User: The target is a PepSY domain-containing protein from Hyphomicrobiales, possibly just one domain of it, and the binder is an 89-residue minibinder.

Target sequence: MARTSLQTAPADLQLICANAAAGTAKVDSSKVLPTSSRQLDATSYSVDLDAGGRKFNCVVDASGSVKSVQPAA

Starting binder sequence: MRRKYILITEKGNTFRMPDVFESKEEFLESLEDFIEVLKKELSEKKVKEVYDFFVEKAKEVPPDVLAGLILLAISELFGNGWKLITIED

Here is the predicted structure of the unmutated complex.
Amino acid sequence: MARTSLQTAPADLQLICANAAAGTAKVDSSKVLPTSSRQLDATSYSVDLDAGGRKFNCVVDASGSVKSVQPAA
Amino acid sequence: MRRKYILITEKGNTFRMPDVFESKEEFLESLEDFIEVLKKELSEKKVKEVYDFFVEKAKEVPPDVLAGLILLAISELFGNGWKLITIED
């Protein structure tokens, strides 16, 4: 597979993370840009986002439950 | 076996895409289809804005996040007036 060493979150989970980051950053979702994603384990993904010029990290499980949204740097 | 999405607008226009893009070429093929759907839904000016946004973002971010950006754009453009169906072929 072209991405066997790098796994990324399906787009619906990225959208869930983007909406969660927008709420946490208190910006409109139009100001949110996913910048990378990776699989953490069999059931969860990490999505890095830029929300309003600030960096966030979102952890979401495969069912769509957001585990955390935190400023990254 | 890959998951695919079917997006359906209130007008019944549909757009298919994979749940992730493995290359920028794959993204560009889906972008063409997405733009054709948008032409049926939005003004010419708005369609141009969306197209330009994605062409620029494809240069800035890996294909890993472009599918998510399409869904985010749909949510911004249509609010709650769209549906997502997940299928496996």

What does the site look like?

Advisor: It takes in a target loop with Thr8 and Pro10, a helix with Ala11, Asp12, Gln14, Leu15 and Ala18, a loop with Ser29 and Ser30, and a strand from Val32 to Ser37. The binder meets it mainly through helix 3, helped by strand 1 and a loop. All structures and outcomes here are computed predictions, not measurements.

User: Each round is compared with the best design so far, the reference. How does Y5N/L71Y do against the start?

Advisor: It scores far below it. In the reference, binder Tyr5 on strand 1 lies against target Ala11 and Asp12 and hydrogen-bonds to Asp12, while binder Leu71 on helix 3 touches both of those and Leu15. The variant has no reliable placement on the target. Asparagine may be too short at one position and tyrosine too bulky at the other, but this round cannot separate them.

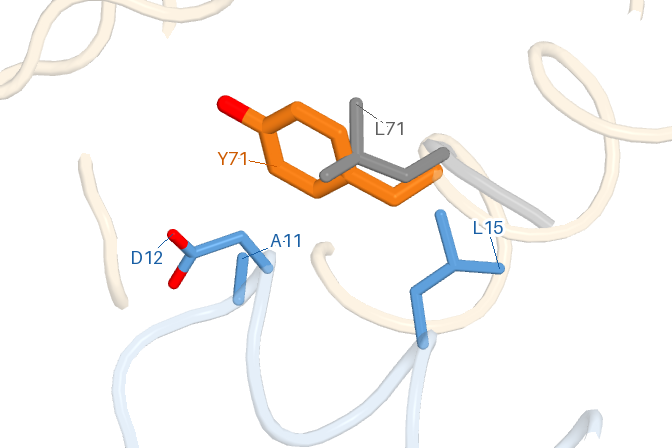
L71Y beside target Ala11, Asp12 and Leu15, with the old side chain gray, the new one orange and target residues blue. In every panel, a dashed line is a polar contact in that particular model; the text goes by what most predictions agree on, which may be fewer bonds.

User: What about D64Q/S75W?

Advisor: The predicted effect is negative. Both positions are on binder helix 3. Asp64 rests on target Thr8 and makes backbone hydrogen bonds with Thr8 and Gln14, whereas Ser75 has no lasting target contact. The variant's binding mode is uncertain, so its contacts cannot show which of the larger side chains is responsible.

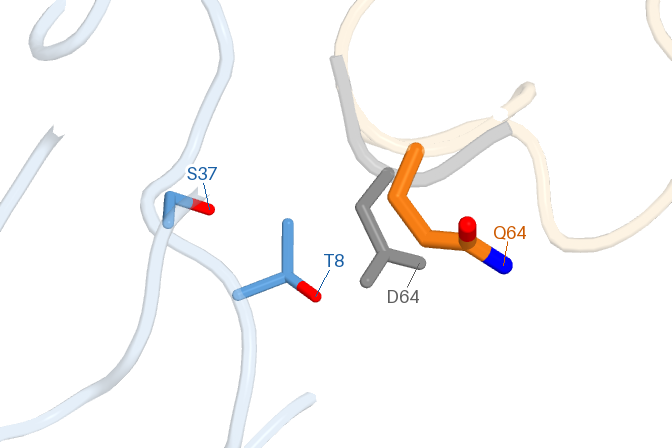
D64Q with target Thr8 and Ser37.

User: And E22L/K57V?

Advisor: It comes out about level with the reference and is not carried forward. Binder position 22, in a loop, has no persistent target contact as either residue. On helix 2, Val57 leans on target Leu33 as Lys57 does, which suggests that nonpolar carbons suffice for this contact and the charge matters little.

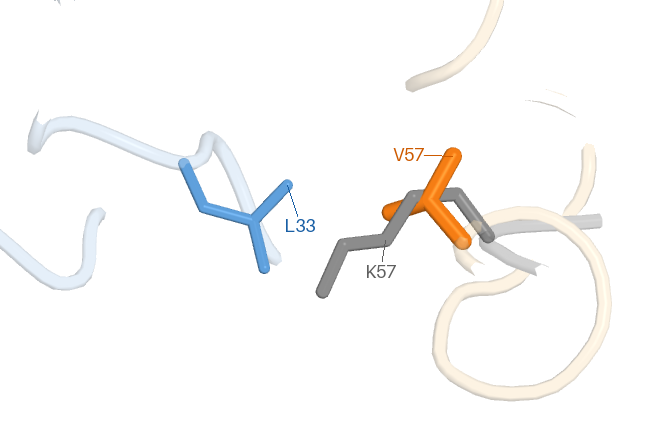
K57V next to target Leu33.

User: What does L72N do?

Advisor: It is predicted to destabilize the complex severely. Binder Leu72, on helix 3, sits against target Leu15 and Ala18, and with asparagine no dependable arrangement emerges. A polar amide is probably a poor partner for these side chains, which offer no hydrogen bonds to replace those it makes with water.

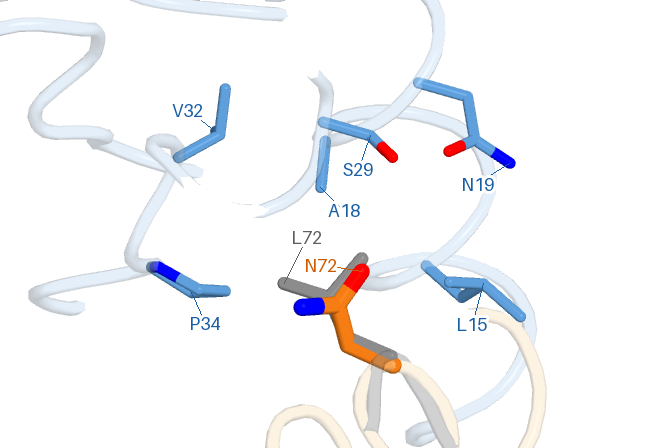
L72N among target Leu15, Ala18, Asn19, Ser29, Val32 and Pro34.

User: How does A67L fare?

Advisor: It comes out far behind in the prediction. Binder Ala67, on helix 3, only grazes target Ala11, yet the leucine variant cannot be placed with confidence. A light contact need not mean spare room: leucine may crowd the target helix or the binder's own neighboring residues.

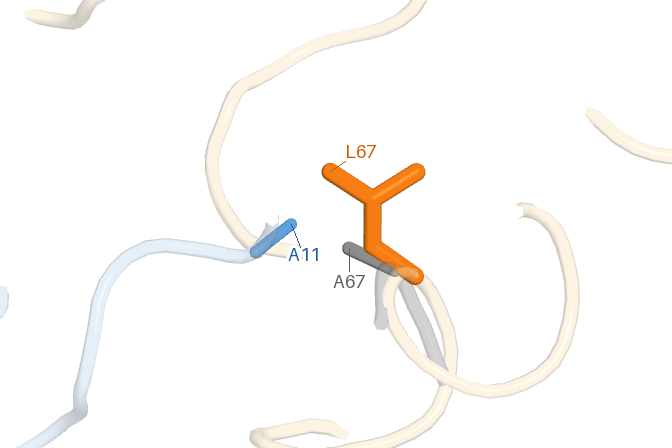
A67L opposite target Ala11.

User: What happens with L71F?

Advisor: The predicted effect is strongly negative. Binder Leu71 fits against target Ala11, Asp12 and Leu15, while the phenylalanine variant has no well-defined position. Phenylalanine is also hydrophobic, so the likely trouble is its broad, rigid ring. That would fit the earlier variant containing L71Y too.

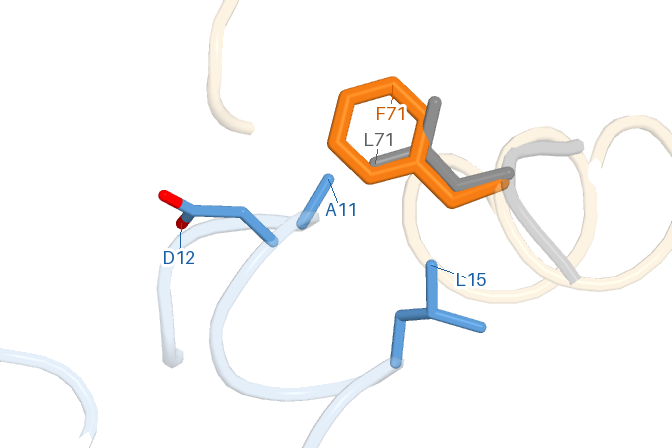
L71F with target Ala11, Asp12 and Leu15.

User: And L71I/L72V?

Advisor: This pair scores far below the reference, still the starting design. Both binder leucines normally touch target Leu15, and the variant yields no trustworthy contacts. Isoleucine and valine branch close to the backbone, which changes their reach and suits a helix less well. Either replacement, or both, could account for the loss.

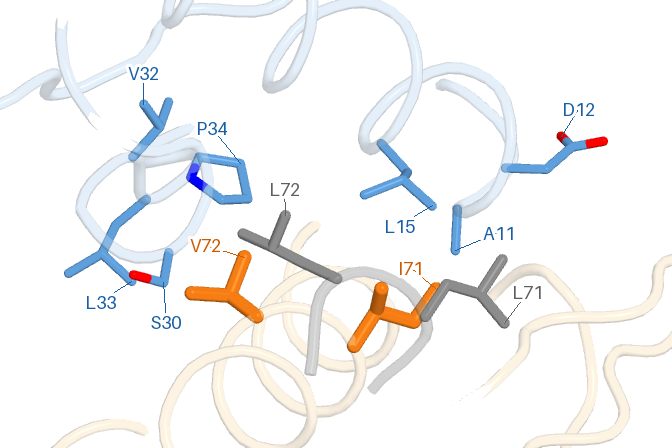
L71I/L72V with target Ala11, Asp12, Leu15, Ser30, Val32, Leu33 and Pro34.

User: What about G68F?

Advisor: It is predicted to improve binding and becomes the reference. Binder Gly68, on helix 3, hardly reaches target Ala11 and Gln14. Phe68 lies against Gln14, Leu15 and Ala18 on the target helix and Pro34 on the strand, apparently filling a largely nonpolar space between them.

The binder also shifts. Its Asp64 gains a hydrogen bond to target Thr8, while its Tyr5, Val65 and Leu71 lose their packing with target Ala11, Ser36 and Leu15, respectively. Burying the ring seems to outweigh those losses.

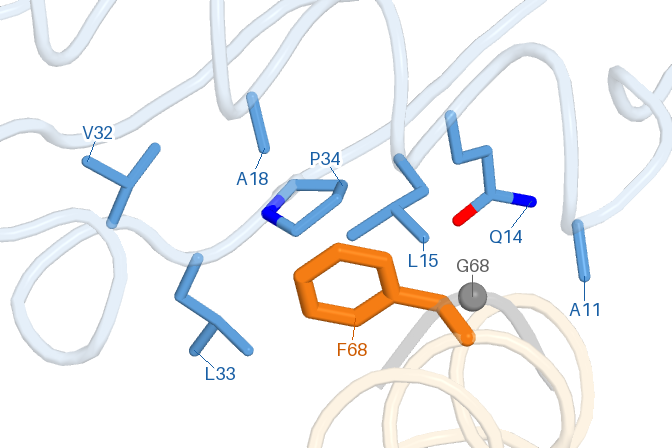
G68F among target Ala11, Gln14, Leu15, Ala18, Val32, Leu33 and Pro34.

User: How does E76V compare with that design?

Advisor: It comes out behind. In this reference, binder Glu76 on helix 3 is near target Asp28, a like charge, and Val76 makes no stable target contact. Removing a repulsion might be expected to help, so these contacts do not explain the result. A polar side chain may simply suit the nearby serine-bearing target loop better.

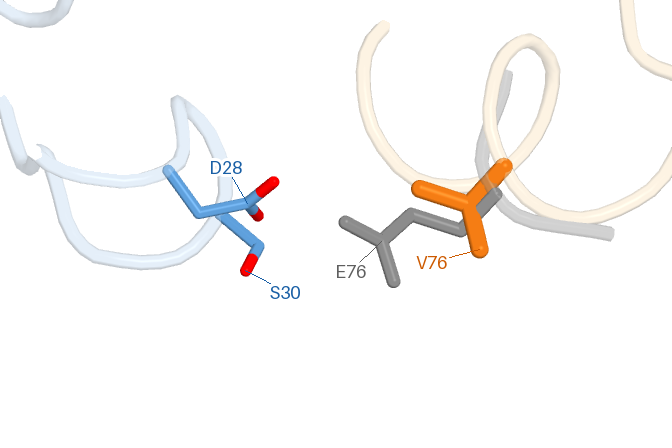
E76V near target Asp28 and Ser30.

User: What is the effect of F54L?

Advisor: The predicted effect is positive, and Leu54 joins Phe68 in the reference. Neither residue at this position on binder helix 2 keeps contact with the target, and the only interface change is that binder Asp64 loses its hydrogen bond to target Thr8. That does not account for a gain, which might instead come from packing within the binder.

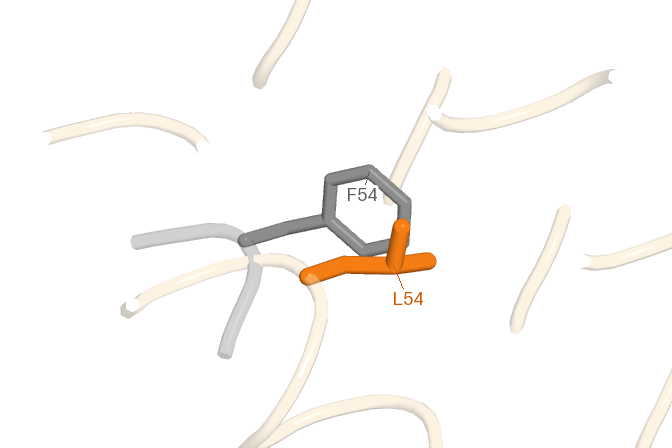
F54L, with no target residue close enough to be drawn.

User: And K4Y/L7I?

Advisor: It scores above the reference, so both replacements are carried forward. Both are on binder strand 1, without sustained target contact before or after. Elsewhere, binder Trp82 on strand 3 regains a contact with target Leu15 that the starting design also has. The pair may adjust how the strands sit, though neither can be credited alone.

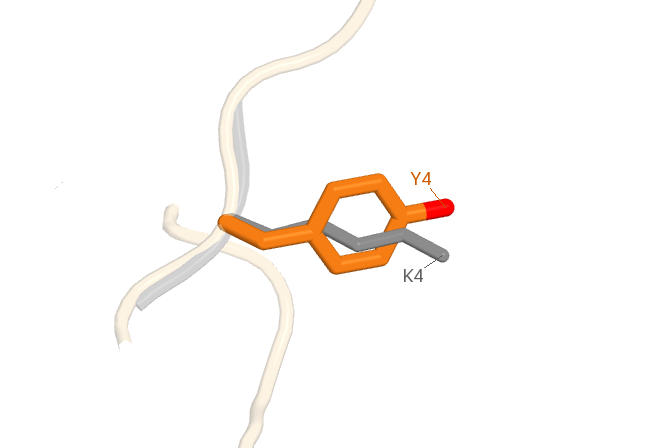
K4Y, with no target residue near enough to appear.

User: What does T86D do?

Advisor: It is predicted to impair binding. Binder Thr86, on strand 3, just brushes target Asp12, and aspartate puts a negative charge close to that acidic side chain. Repulsion is the likely cause, even though this position contributes little contact.

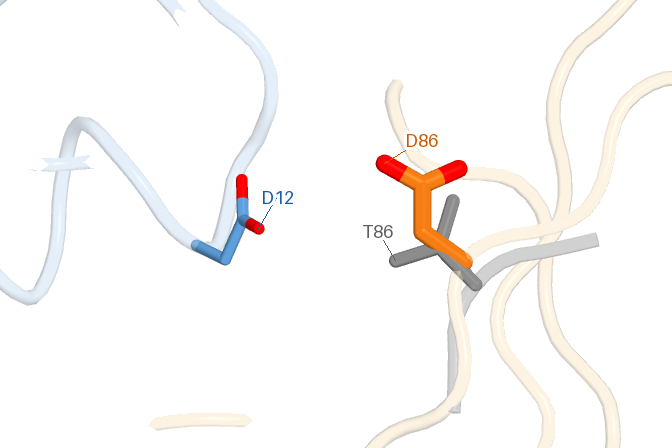
T86D beside target Asp12.

User: How about V20S?

Advisor: It falls far behind in the prediction. Binder Val20, in a loop, rests on target Thr8, which serine scarcely touches. The contact between binder Trp82 and target Leu15 disappears as well. Valine's methyl groups can nestle against threonine's, and the smaller, polar serine probably leaves this side of the interface less supported.

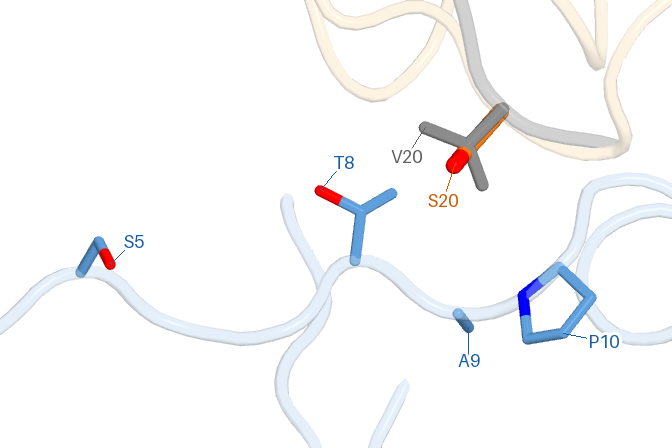
V20S with target Ser5, Thr8, Ala9 and Pro10.

User: What is predicted for V61L/E76V?

Advisor: The pair is predicted to destabilize the complex greatly. Binder loop position 61 touches target Leu33 as either valine or leucine. In the current reference, binder Glu76 hydrogen-bonds to target Ser29 and lies against Ser30, and valine keeps only the Ser30 contact. The lost bond plausibly contributes, and Leu61 may add to the cost, but E76V alone appears only on an earlier reference, so the shares are unclear.

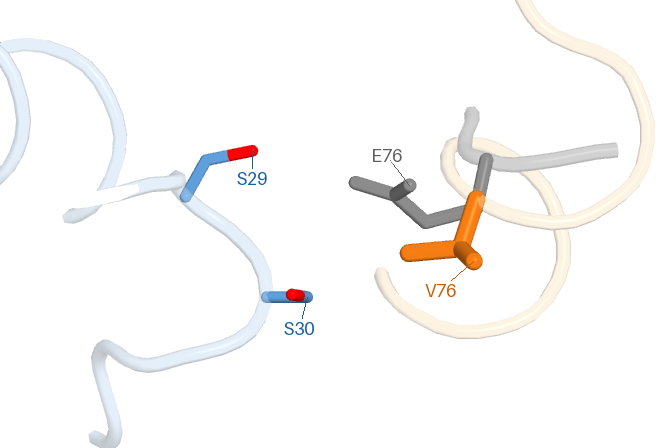
E76V beside target Ser29 and Ser30.

User: And F68G/E76V?

Advisor: It scores below the reference. Binder Gly68 only skims target Ala11, Gln14 and Pro34, giving up the ring's packing, while binder Val76 touches target Ser29 and Ser30 without the hydrogen bond. Binder Tyr5 picks up contact with target Ala11, and binder Val65 with target Thr35 and Ser36, evidently without compensating. The direction agrees with the earlier single replacements at both positions.

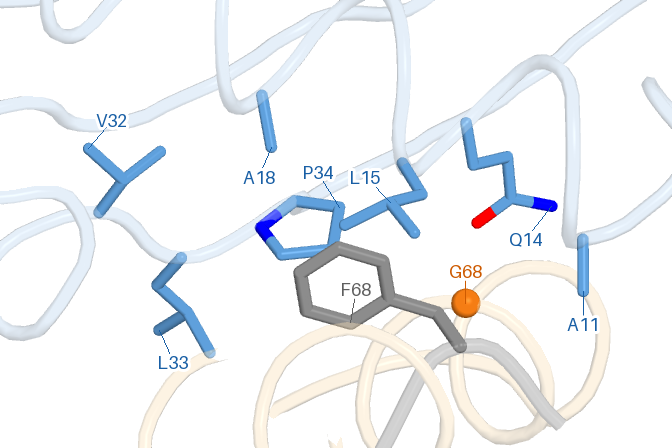
F68G with target Ala11, Gln14, Leu15, Ala18, Val32, Leu33 and Pro34.

User: What happens with F68I?

Advisor: It is predicted to impair binding sharply. Binder Ile68 still meets target Gln14, Leu15 and Pro34, but trades Ala18 for Ala11. Along the target strand, binder Asp64 gains contact with Ser36 and a hydrogen bond to the Ser37 backbone, and binder Val65 reaches Thr35. Meanwhile, binder Leu71 leaves target Asp12 and binder Glu76 loses its bond to target Ser29. Hydrophobicity alone seems insufficient here: bulk branching near the backbone may seat helix 3 differently from a flat ring that reaches farther out.

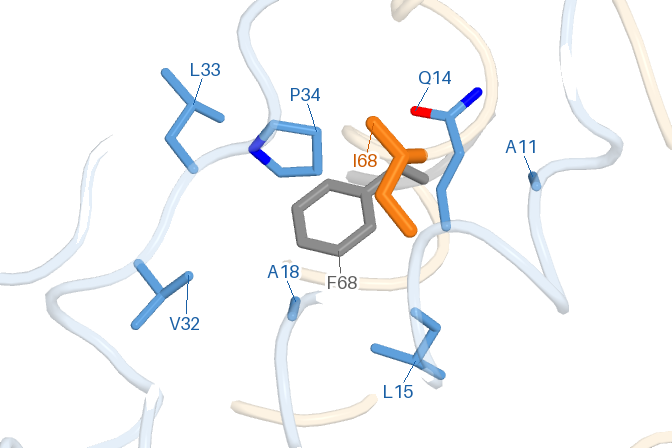
F68I among target Ala11, Gln14, Leu15, Ala18, Val32, Leu33 and Pro34.

User: Which design is best overall?

Advisor: The one carrying K4Y/L7I/F54L/G68F. It scores far above the start, and its interface is predicted with confidence.

Final binder sequence: MRRYYIIITEKGNTFRMPDVFESKEEFLESLEDFIEVLKKELSEKKVKEVYDFLVEKAKEVPPDVLAFLILLAISELFGNGWKLITIED

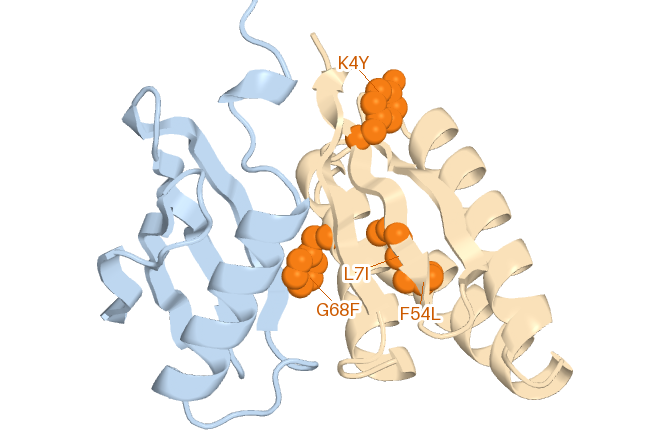
The whole final complex, with the target pale blue, the binder pale orange and the side chains that differ from the start as orange spheres.

User: What does this target want from a binder?

Advisor: The predictions favor a helix with closely fitted hydrophobic side chains. Binder Phe68 spans target Gln14, Leu15, Ala18 and Pro34, with a small alanine beside it at 67 and leucine at 71 against target Ala11 and Asp12. Leucine is also preferred at 72, though that evidence comes from designs without Phe68. Around these, binder Val20, Val61, Val65 and Trp82 cover target Thr8, Leu33, Pro34 and Leu15, respectively.

Hydrogen bonds complete the modelled interface: binder Tyr5 to target Asp12, the backbones of binder Asp19 and Asp64 to target Ala11 and Gln14, and binder Glu76 to target Ser29. Away from the target, Leu54 and the pair of Tyr4 and Ile7 are favored.

In the binder, the predictions argue against glycine or isoleucine at 68, leucine at 67, an aromatic ring at 71, small polar residues at 20 or 72, valine at 76, and a negative charge at 86 beside target Asp12.